The target is a bacterial saccharopine dehydrogenase, or a domain of it, and the binder is a nanobody.

Target sequence: MRVLVIGAGVTGANVLKQLQKNPAIEIVTADPRQEHHAVKEGIIDKVDIHEVLTPLTLKTVLDRTRPDLVLLAMAAEDMGLGKAPGIEILADALKQEISALSMVPVIEVTRVRR

Starting nanobody: DVQLVESGGGLVQAGGSLRLSCAASGFTVSRAALYWGRQAPGKGREWVSGIIAGDGSTYYADSVKGRFTISRDNAKNTLYLQMNNLKPEDTALYYCARRANPLGPAFYWGQGTQVTVSS

A model of the two together, with the target as the first chain:
């Protein structure tokens, strides 16, 4: 089973720790940023894919990674959309569109308690 | 660049104890999820234990819970498996492993160390 984790920030790091408990799960991480909380904290060595996940890039990313499940673990600020007012609404709209278009199951992950 | 070298295997009587070592190079053991697996003759590979990166939470297969303990020594860059109350069914080639990029090899593996448990 292959899981694509979108986001290597705080939420993504917590998801990655849980997935690492099962070595039978293949883990692919995607985060377009240059610096990642999960890498800084030593949870993963590096991010595997630096492309931004949007409705437009979705098919290419899924074809490249061929996951069985997608976990959206990015906050608005983690999606590379800047910090302008209203960015959270745009981020939510993009996540909703990604979930609607995906041929692979997509689960949104909000902040995960330990 | 990543290298994993197991040692500490051998012949031991049932009920005995053994500690396996996995010397790591090319990465820091605290920054990677690390695992022990084993393969008995004529059987598929089985995961035995793991330790996650960062906080070092551990897990164990049901068949070894309470008998085996995974640990790491960051100063020596080494992963350990303490095996107590060994049984003949624990006889296997034991491997340590590290997750790799799934777009390449899924895991980096060591060459393995043989553990043989006699009755």
């Amino acid at each position: 089973m292959r899981v694509l984790v979108i986001g290597a920030g705080v939420t993504g790091a917590n998801v990655l720790k849980q997935l690492q408990k099962n070595p039978a799960i293949e883990i692919v991480t995607a985060d377009p940023r240059q610096e990642h909380h999960a890498v800084k904290e030593g949870i993963i060595d590096k991010v595997d894919i630096h492309e931004v996940l949007t409705p437009l890039t979705l098919k290419t990313v899924l074809d490249r990674t061929r996951p069985d499940l997608v976990l959206l673990a990015m906050a608005a600020e983690d999606m590379g959309l800047g910090k302008a007012p209203g960015i959270e609404i745009l981020a939510d709209a993009l996540k909703q569109e990604i979930s609607a278009l995906s041929m692979v199951p997509v689960i949104e992950v909000t902040r995960v308690r330990r | 660049d990543v290298q994993l070298v197991e040692s500490g295997g051998g012949l031991v009587q049932a009920g005995g104890s053994l500690r396996l070592s996995c010397a790591a190079s090319g990465f820091t053991v605290s920054r990677a999820a690390l695992y022990w697996g084993r393969q008995a003759p004529g059987k598929g590979r089985e995961w035995v234990s793991g330790i996650i990166a960062g906080d070092g939470s551990t897990y164990y297969a049901d068949s070894v819970k309470g008998r085996f303990t995974i640990s790491r020594d960051n100063a020596k860059n080494t992963l350990y498996l303490q095996m107590n109350n060994l049984k003949p069914e624990d006889t296997a080639l034991y491997y340590c492993a590290r997750r790799a990029n799934p777009l390449g090899p899924a895991f980096y593996w060591g060459q393995g160390t043989q553990v043989t448990v006699s009755s």

Both chains are numbered sequentially, without an antibody numbering scheme. The site on the target spans a helix bearing Lys17, Gln20 and Lys21, the loop at Pro23, the strand through Val28, and the stretch from Val39 to Asp48. All structures and binding outcomes here are computational predictions, and none comes from an experiment.

The first mutant, N101P/P102T, alters the binder's CDR3, where Asn101 grazes the target's Lys46 and Asp48 and Pro102 rests on Val28. It ranks about level with the start, which remains the current lead. Pro101 lies against the target's Asp45, and the binder's Leu103 takes over Val28, so the changes may simply offset each other.

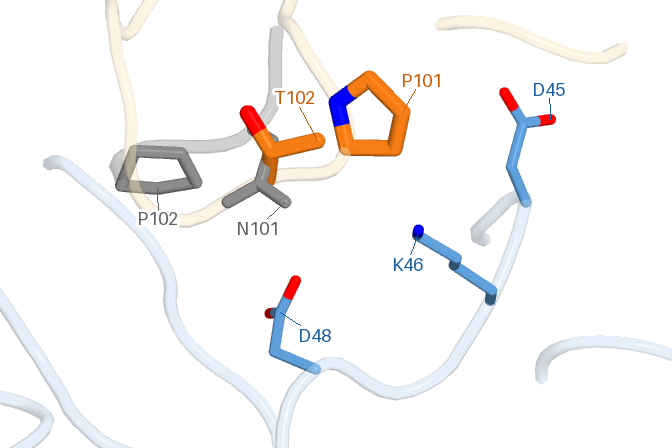
N101P/P102T near target Asp45, Lys46 and Asp48, with the old binder laid onto the new pose, old side chains gray, new ones orange and target residues blue. Each close-up shows one of several predicted models, with close polar atoms joined by dashes; some don't hold up in repeat predictions, and the text doesn't count them.

In A33Q/A53H/R99W/P102R, the binder gives up Ala33, Ala53 and Pro102, which touch the target's Gln20, Ile43 and Val28 respectively, and Arg99, which hydrogen-bonds to the backbone of Asn22 and Ile25. The mutant ranks far lower. No reliable pose emerges, though crowding at the alanine positions and loss of the arginine's bonds are plausible causes.

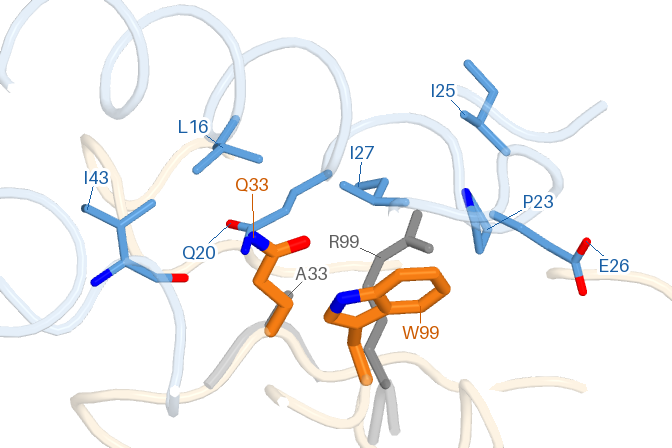
R99W and A33Q laid onto the earlier pose, near target Gln20, Ile25 and Ile27.

S30Y/A53V/R99I/N101H also replaces Ala53 and Arg99, along with Ser30 and Asn101, which skim the target at Gly42 and at Lys46 and Asp48. It is expected to reduce affinity greatly, and its placement is uncertain. Neither isoleucine nor tryptophan can reproduce arginine's array of hydrogen-bond donors, but both mutants also enlarge Ala53, so the cause is not isolated.

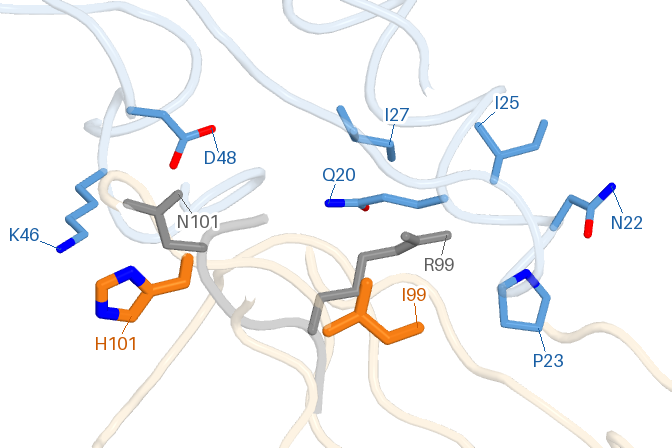
R99I and N101H laid onto the earlier pose, near target Asn22, Ile25, Lys46 and Asp48.

Y59F/P102N removes the hydroxyl from CDR2's Tyr59, which lies on the target's Lys21 and Pro23, and replaces the proline at Val28. This mutant ranks higher and becomes the current lead. Phe59 keeps the ring contacts, the backbone of Asn102 hydrogen-bonds to the target's Asp48, and Leu103 settles against Val28 and Thr65. A reseated CDR3 may explain the gain, although losing Pro102 brought no advantage in N101P/P102T.

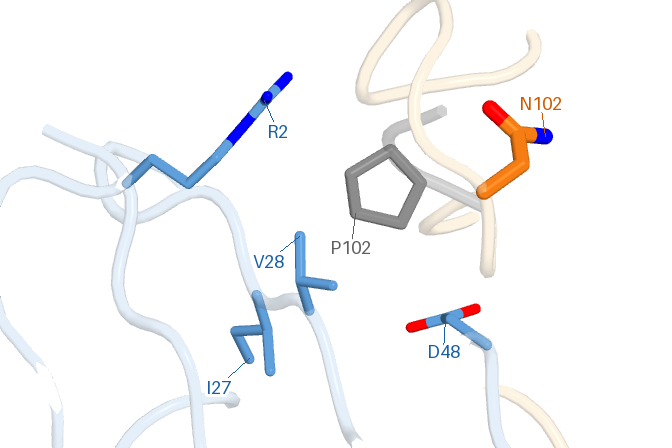
P102N beside target Ile27, Val28 and Asp48.

D55E/S57W/R98K/N101Y edits CDR2 and CDR3. Beforehand, the binder's Asp55 forms a salt bridge with Lys17, Ser57 has no stable partner, Arg98 brushes Asp45, and Asn101 sits loosely by the target's Ile44 to Asp48 loop. The combination is expected to enhance affinity, and all four edits are carried forward.

Glu55 retains the salt bridge, Trp57 covers the target's Lys21, and Lys98 pairs with Asp45. Tyr101 hydrogen-bonds to the target's Gln20, lies against Ile27 and Ile44, and bonds backbone to backbone with Thr29, while Leu103 reaches Ile49 and Arg64. The added aromatic packing and charge pairing probably outweigh the losses, which include hydrogen bonds from the binder's Arg31 and Asn102, but no single edit can take the credit.

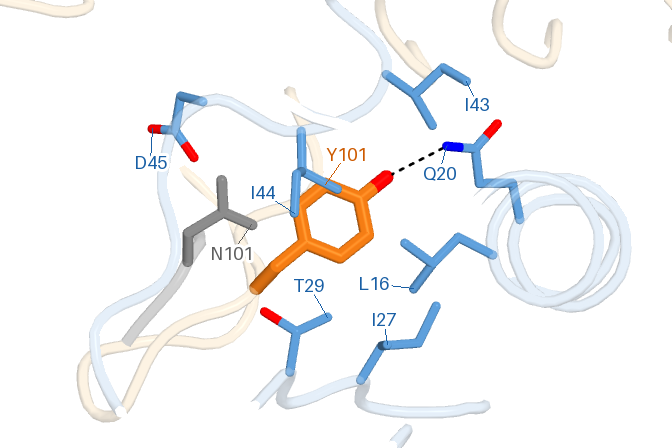
N101Y among target Gln20, Ile27, Thr29 and Ile44.

N102R/F107T changes Asn102, now resting against the target's Asp48, and Phe107, which contacts Pro23. It ranks lower than the current lead. Arg102 only grazes the target's Ile27, Thr107 finds no lasting partner, and the binder's Phe59 also leaves Pro23. Aromatic rings pack well against proline, so uncovering Pro23 is a likely cost.

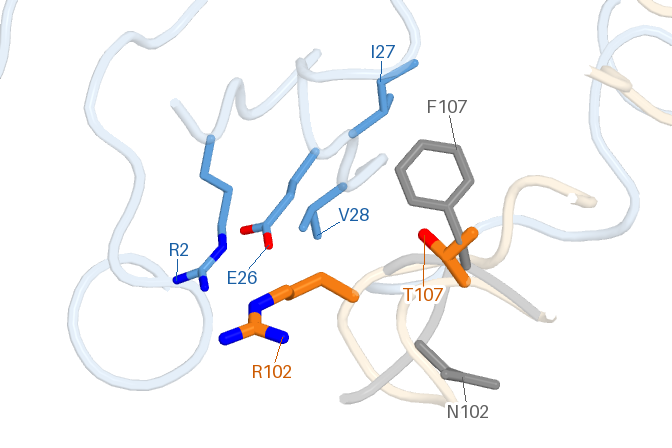
N102R/F107T near target Glu26, Ile27 and Val28, with the old binder laid onto the new pose.

Y35L/E55Q/F59E/N102K replaces Tyr35, which bonds to the backbone of the target's Gln20 and shares Pro23 with Phe59, as well as Glu55 and Asn102, the partners of Lys17 and Asp48. Predicted affinity falls sharply, and the complex cannot be modelled with confidence. Removing two rings and putting a carboxylate by the nonpolar Pro23 may be responsible.

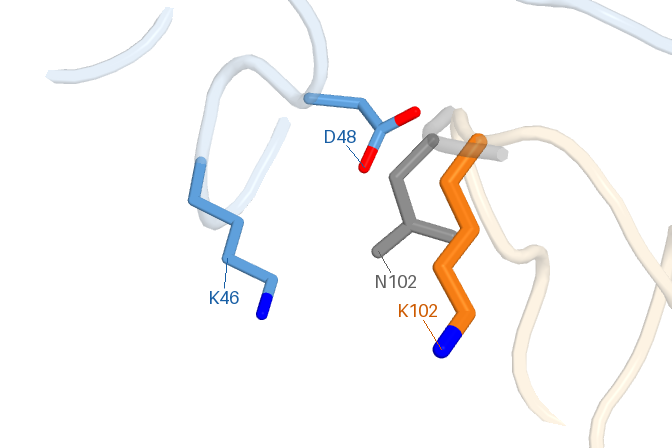
N102K with target Lys46 and Asp48.

The single edit G104P replaces a CDR3 glycine that makes no consistent contact with the target. It ranks higher, and this mutant becomes the current lead. Pro104 itself scarcely reaches the target's Arg2, so direct contact explains little. Instead, Tyr101 trades its contacts with the target's Ile27 and Thr29 for a hydrogen bond to the Ile43 backbone and packing against Asp45, and the binder's Ile52 regains Lys17. Proline restricts a backbone that glycine leaves flexible, and it may hold the loop in a shape that suits the site.

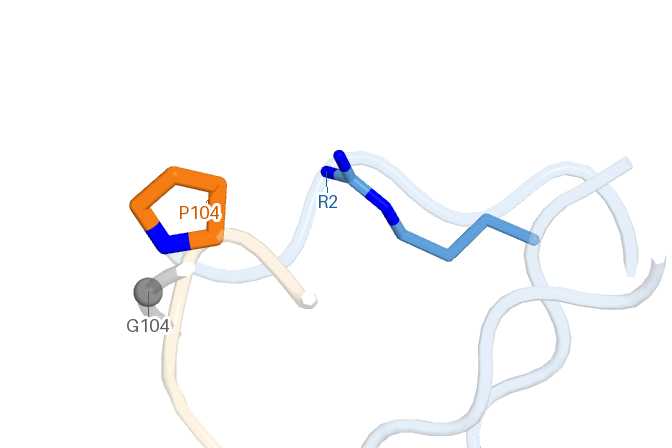
G104P beside target Arg2.

R31Y/F59L/N102Q/P105I involves all three CDRs. In the current lead, Arg31 bonds to the backbone of the target's Lys40 and Glu41, Phe59 covers Lys21 and Pro23, Asn102 bonds to Lys46, and Pro105 lies on Glu26 and Val28. The mutant ranks much lower. Gln102 keeps the bond to Lys46, but Tyr31 merely brushes the target's Gly42, Leu59 holds only Lys21, and Ile105 has no regular contact. Losses at several edges of the interface probably add up.

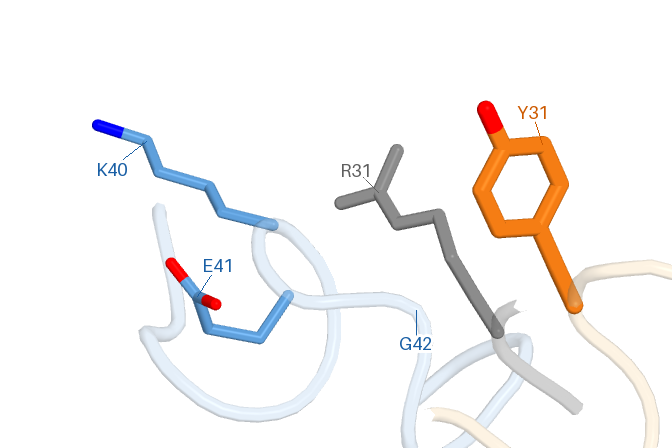
R31Y near target Lys40, Glu41 and Gly42.

R31K/Y101S/N102T/P105R revisits three of those positions and adds Tyr101, which links the target's Gln20 with the Ile43 to Lys46 loop. A large reduction in affinity is expected. Lys31 touches the target's Gly42 without arginine's backbone bonds, Ser101 bonds only to the Lys46 backbone, Thr102 skims Asp48, and Arg105 finds no stable partner. Serine seems too short to span the gap that tyrosine fills, though any of the edits may contribute.

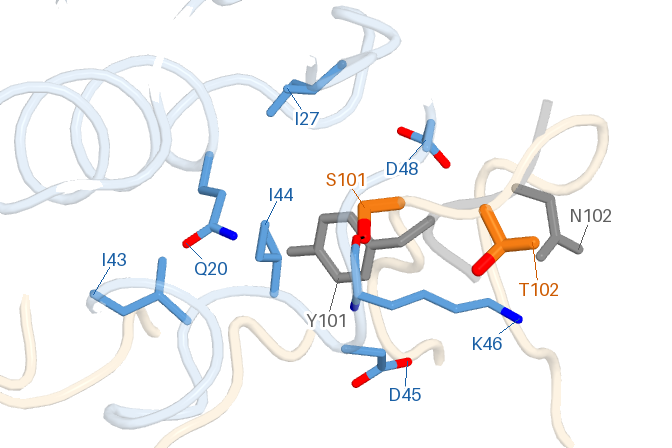
Y101S and N102T with target Gln20, Ile43, Lys46 and Asp48.

K98H changes only the binder lysine that forms a salt bridge with the target's Asp45. It ranks far below the current lead and yields no dependable pose. Histidine is shorter and mostly uncharged at neutral pH, so it probably cannot maintain the bridge. The original arginine was charged yet hardly engaged Asp45, which suggests that geometry or the surrounding loop matters too.

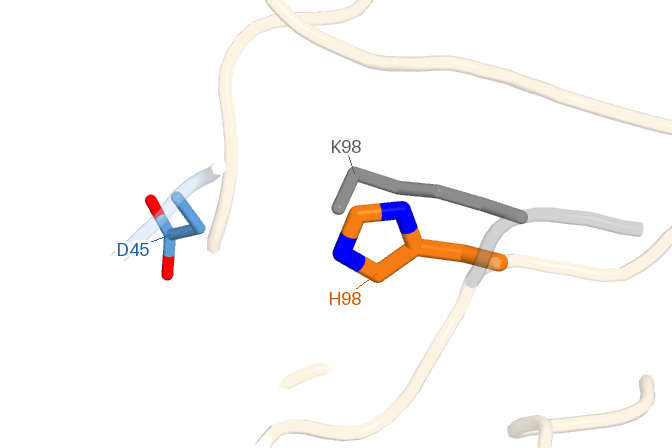
K98H with target Asp45.

R31I/Y35V/E55V/L103G removes the side chains that bond to the target backbone at Lys40, Glu41 and Gln20. It also replaces Glu55, now paired with the target's Arg114, and Leu103, which sits on Val28 and Thr65. These edits are expected to reduce affinity severely. The pose is unresolved, but aliphatic side chains cannot make those polar contacts, and glycine presumably leaves leucine's patch bare.

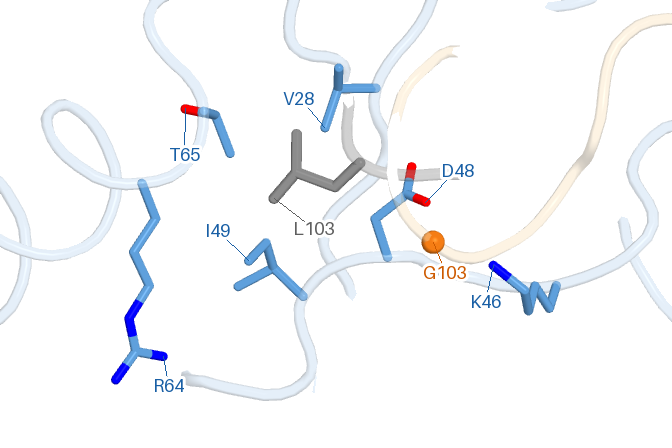
L103G laid onto the earlier pose, near target Val28, Ile49, Arg64 and Thr65.

In R31H/A100S/N102G/F107E, the outgoing residues are Arg31 at the target's Lys40 and Glu41, Ala100 at the fringe of Asp45, Asn102 at Lys46 and Phe107 at Pro23. The mutant ranks far lower, with no trustworthy placement. Histidine may lack arginine's reach, glycine may loosen CDR3, and glutamate is probably a poor substitute for a ring against proline.

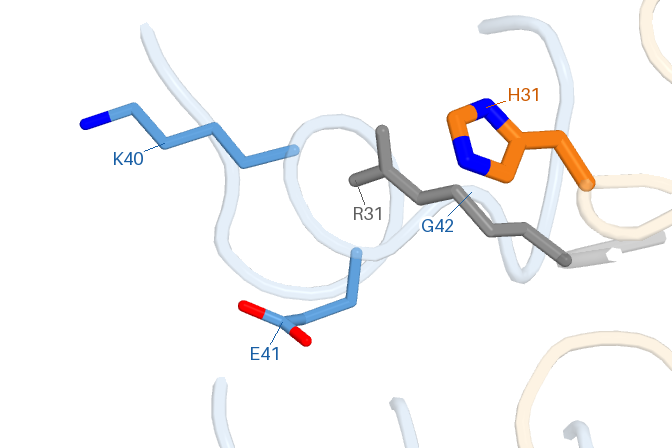
R31H near target Lys40, Glu41 and Gly42.

Y101K alters just the tyrosine that hydrogen-bonds to the target's Gln20, Ile43 and Lys46 and lies along Ile44 and Asp45. Affinity is expected to drop steeply. Lys101 makes only glancing contact with Lys46, and the effect spreads to CDR2, where Ala53 loses the target's Gln20 and Ile43 and Glu55 loses Arg114. This isolated edit suggests that the tyrosine helps seat the whole binder.

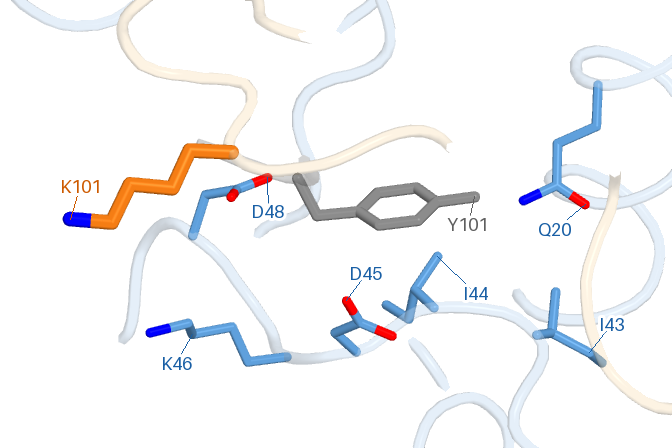
Y101K among target Gln20, Ile43, Ile44, Asp45 and Lys46.

A33S/N102L/P105V/F107G replaces the binder residues that meet, in order, the target's Gln20, Lys46, the Glu26 and Val28 pair, and Pro23. It ranks much lower than the current lead. With no well-defined complex, the reason is tentative: leucine's side chain cannot hydrogen-bond, valine lacks proline's constraint, and glycine offers Pro23 no side chain.

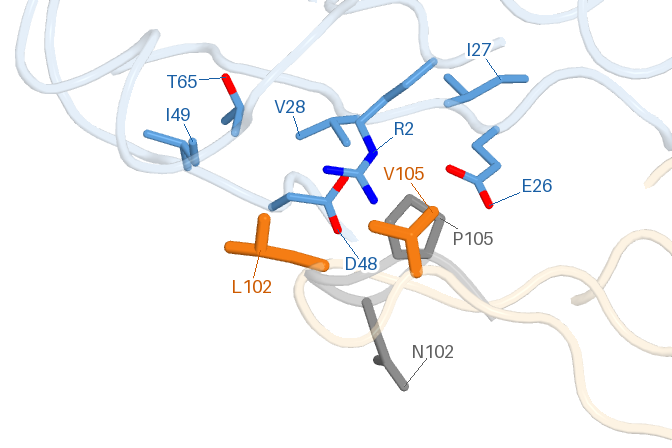
P105V and N102L near target Glu26, Val28 and Asp48.

Y35H/Y101W exchanges two binder tyrosines for other aromatics. Both hydrogen-bond to the target's Gln20, with Tyr35 also touching Pro23 and Tyr101 the Ile43 to Lys46 loop. The pair is expected to reduce affinity greatly, and no convincing pose is found. An aromatic ring alone appears insufficient at one or both positions, perhaps because ring size and hydroxyl placement matter.

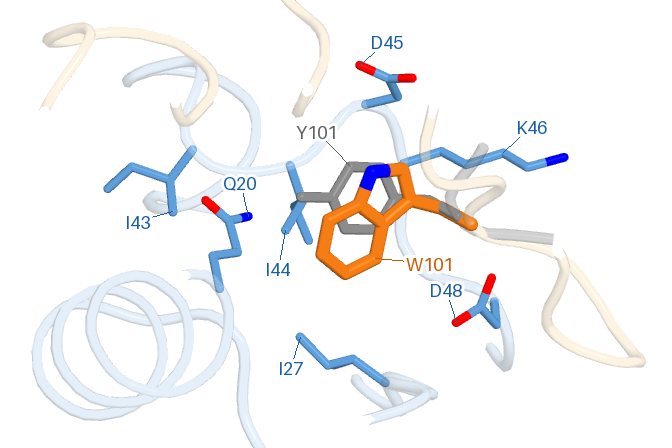
Y101W with target Gln20, Ile43, Ile44 and Asp45.

The best design overall is D55E/S57W/Y59F/R98K/N101Y/P102N/G104P. It ranks far higher than the start, and its interface is predicted with confidence.

Final nanobody: DVQLVESGGGLVQAGGSLRLSCAASGFTVSRAALYWGRQAPGKGREWVSGIIAGEGWTFYADSVKGRFTISRDNAKNTLYLQMNNLKPEDTALYYCAKRAYNLPPAFYWGQGTQVTVSS

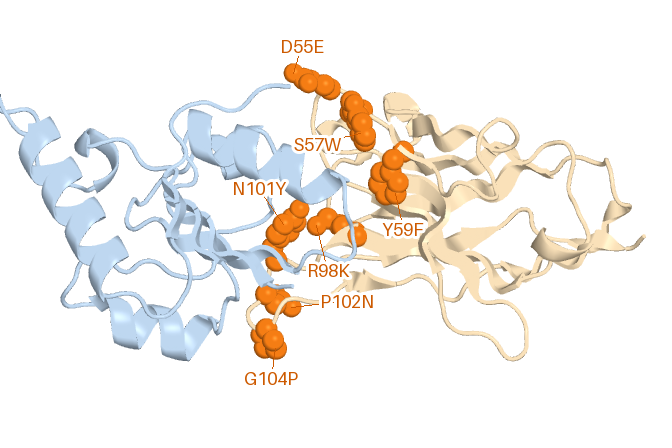
The final complex, with the target pale blue, the binder pale orange and side chains that differ from the start as orange spheres.

The predictions favor a binder whose CDR3 reaches across the site. Single edits give the clearest support for tyrosine at 101, bridging the target's Gln20 and Ile43 loop, lysine at 98 opposite Asp45, and proline at 104, which probably shapes the loop.

Combined edits and modelled contacts support the rest less directly. The target's Pro23 is best surrounded by aromatics, here the binder's Tyr35, Trp47, Phe59 and Phe107, and its exposed backbone suits the hydrogen-bond donors of Arg31 and Arg99. The favored binder also keeps small residues at 33 and 53, an acid at 55 and asparagine at 102, with Ile52 and Trp57 against the target's Lys21 and Leu103 and Pro105 over Val28. The predictions argue against putting charge beside Pro23, crowding the alanine positions, replacing either arginine, or giving up the lysine at 98 or the tyrosine at 101.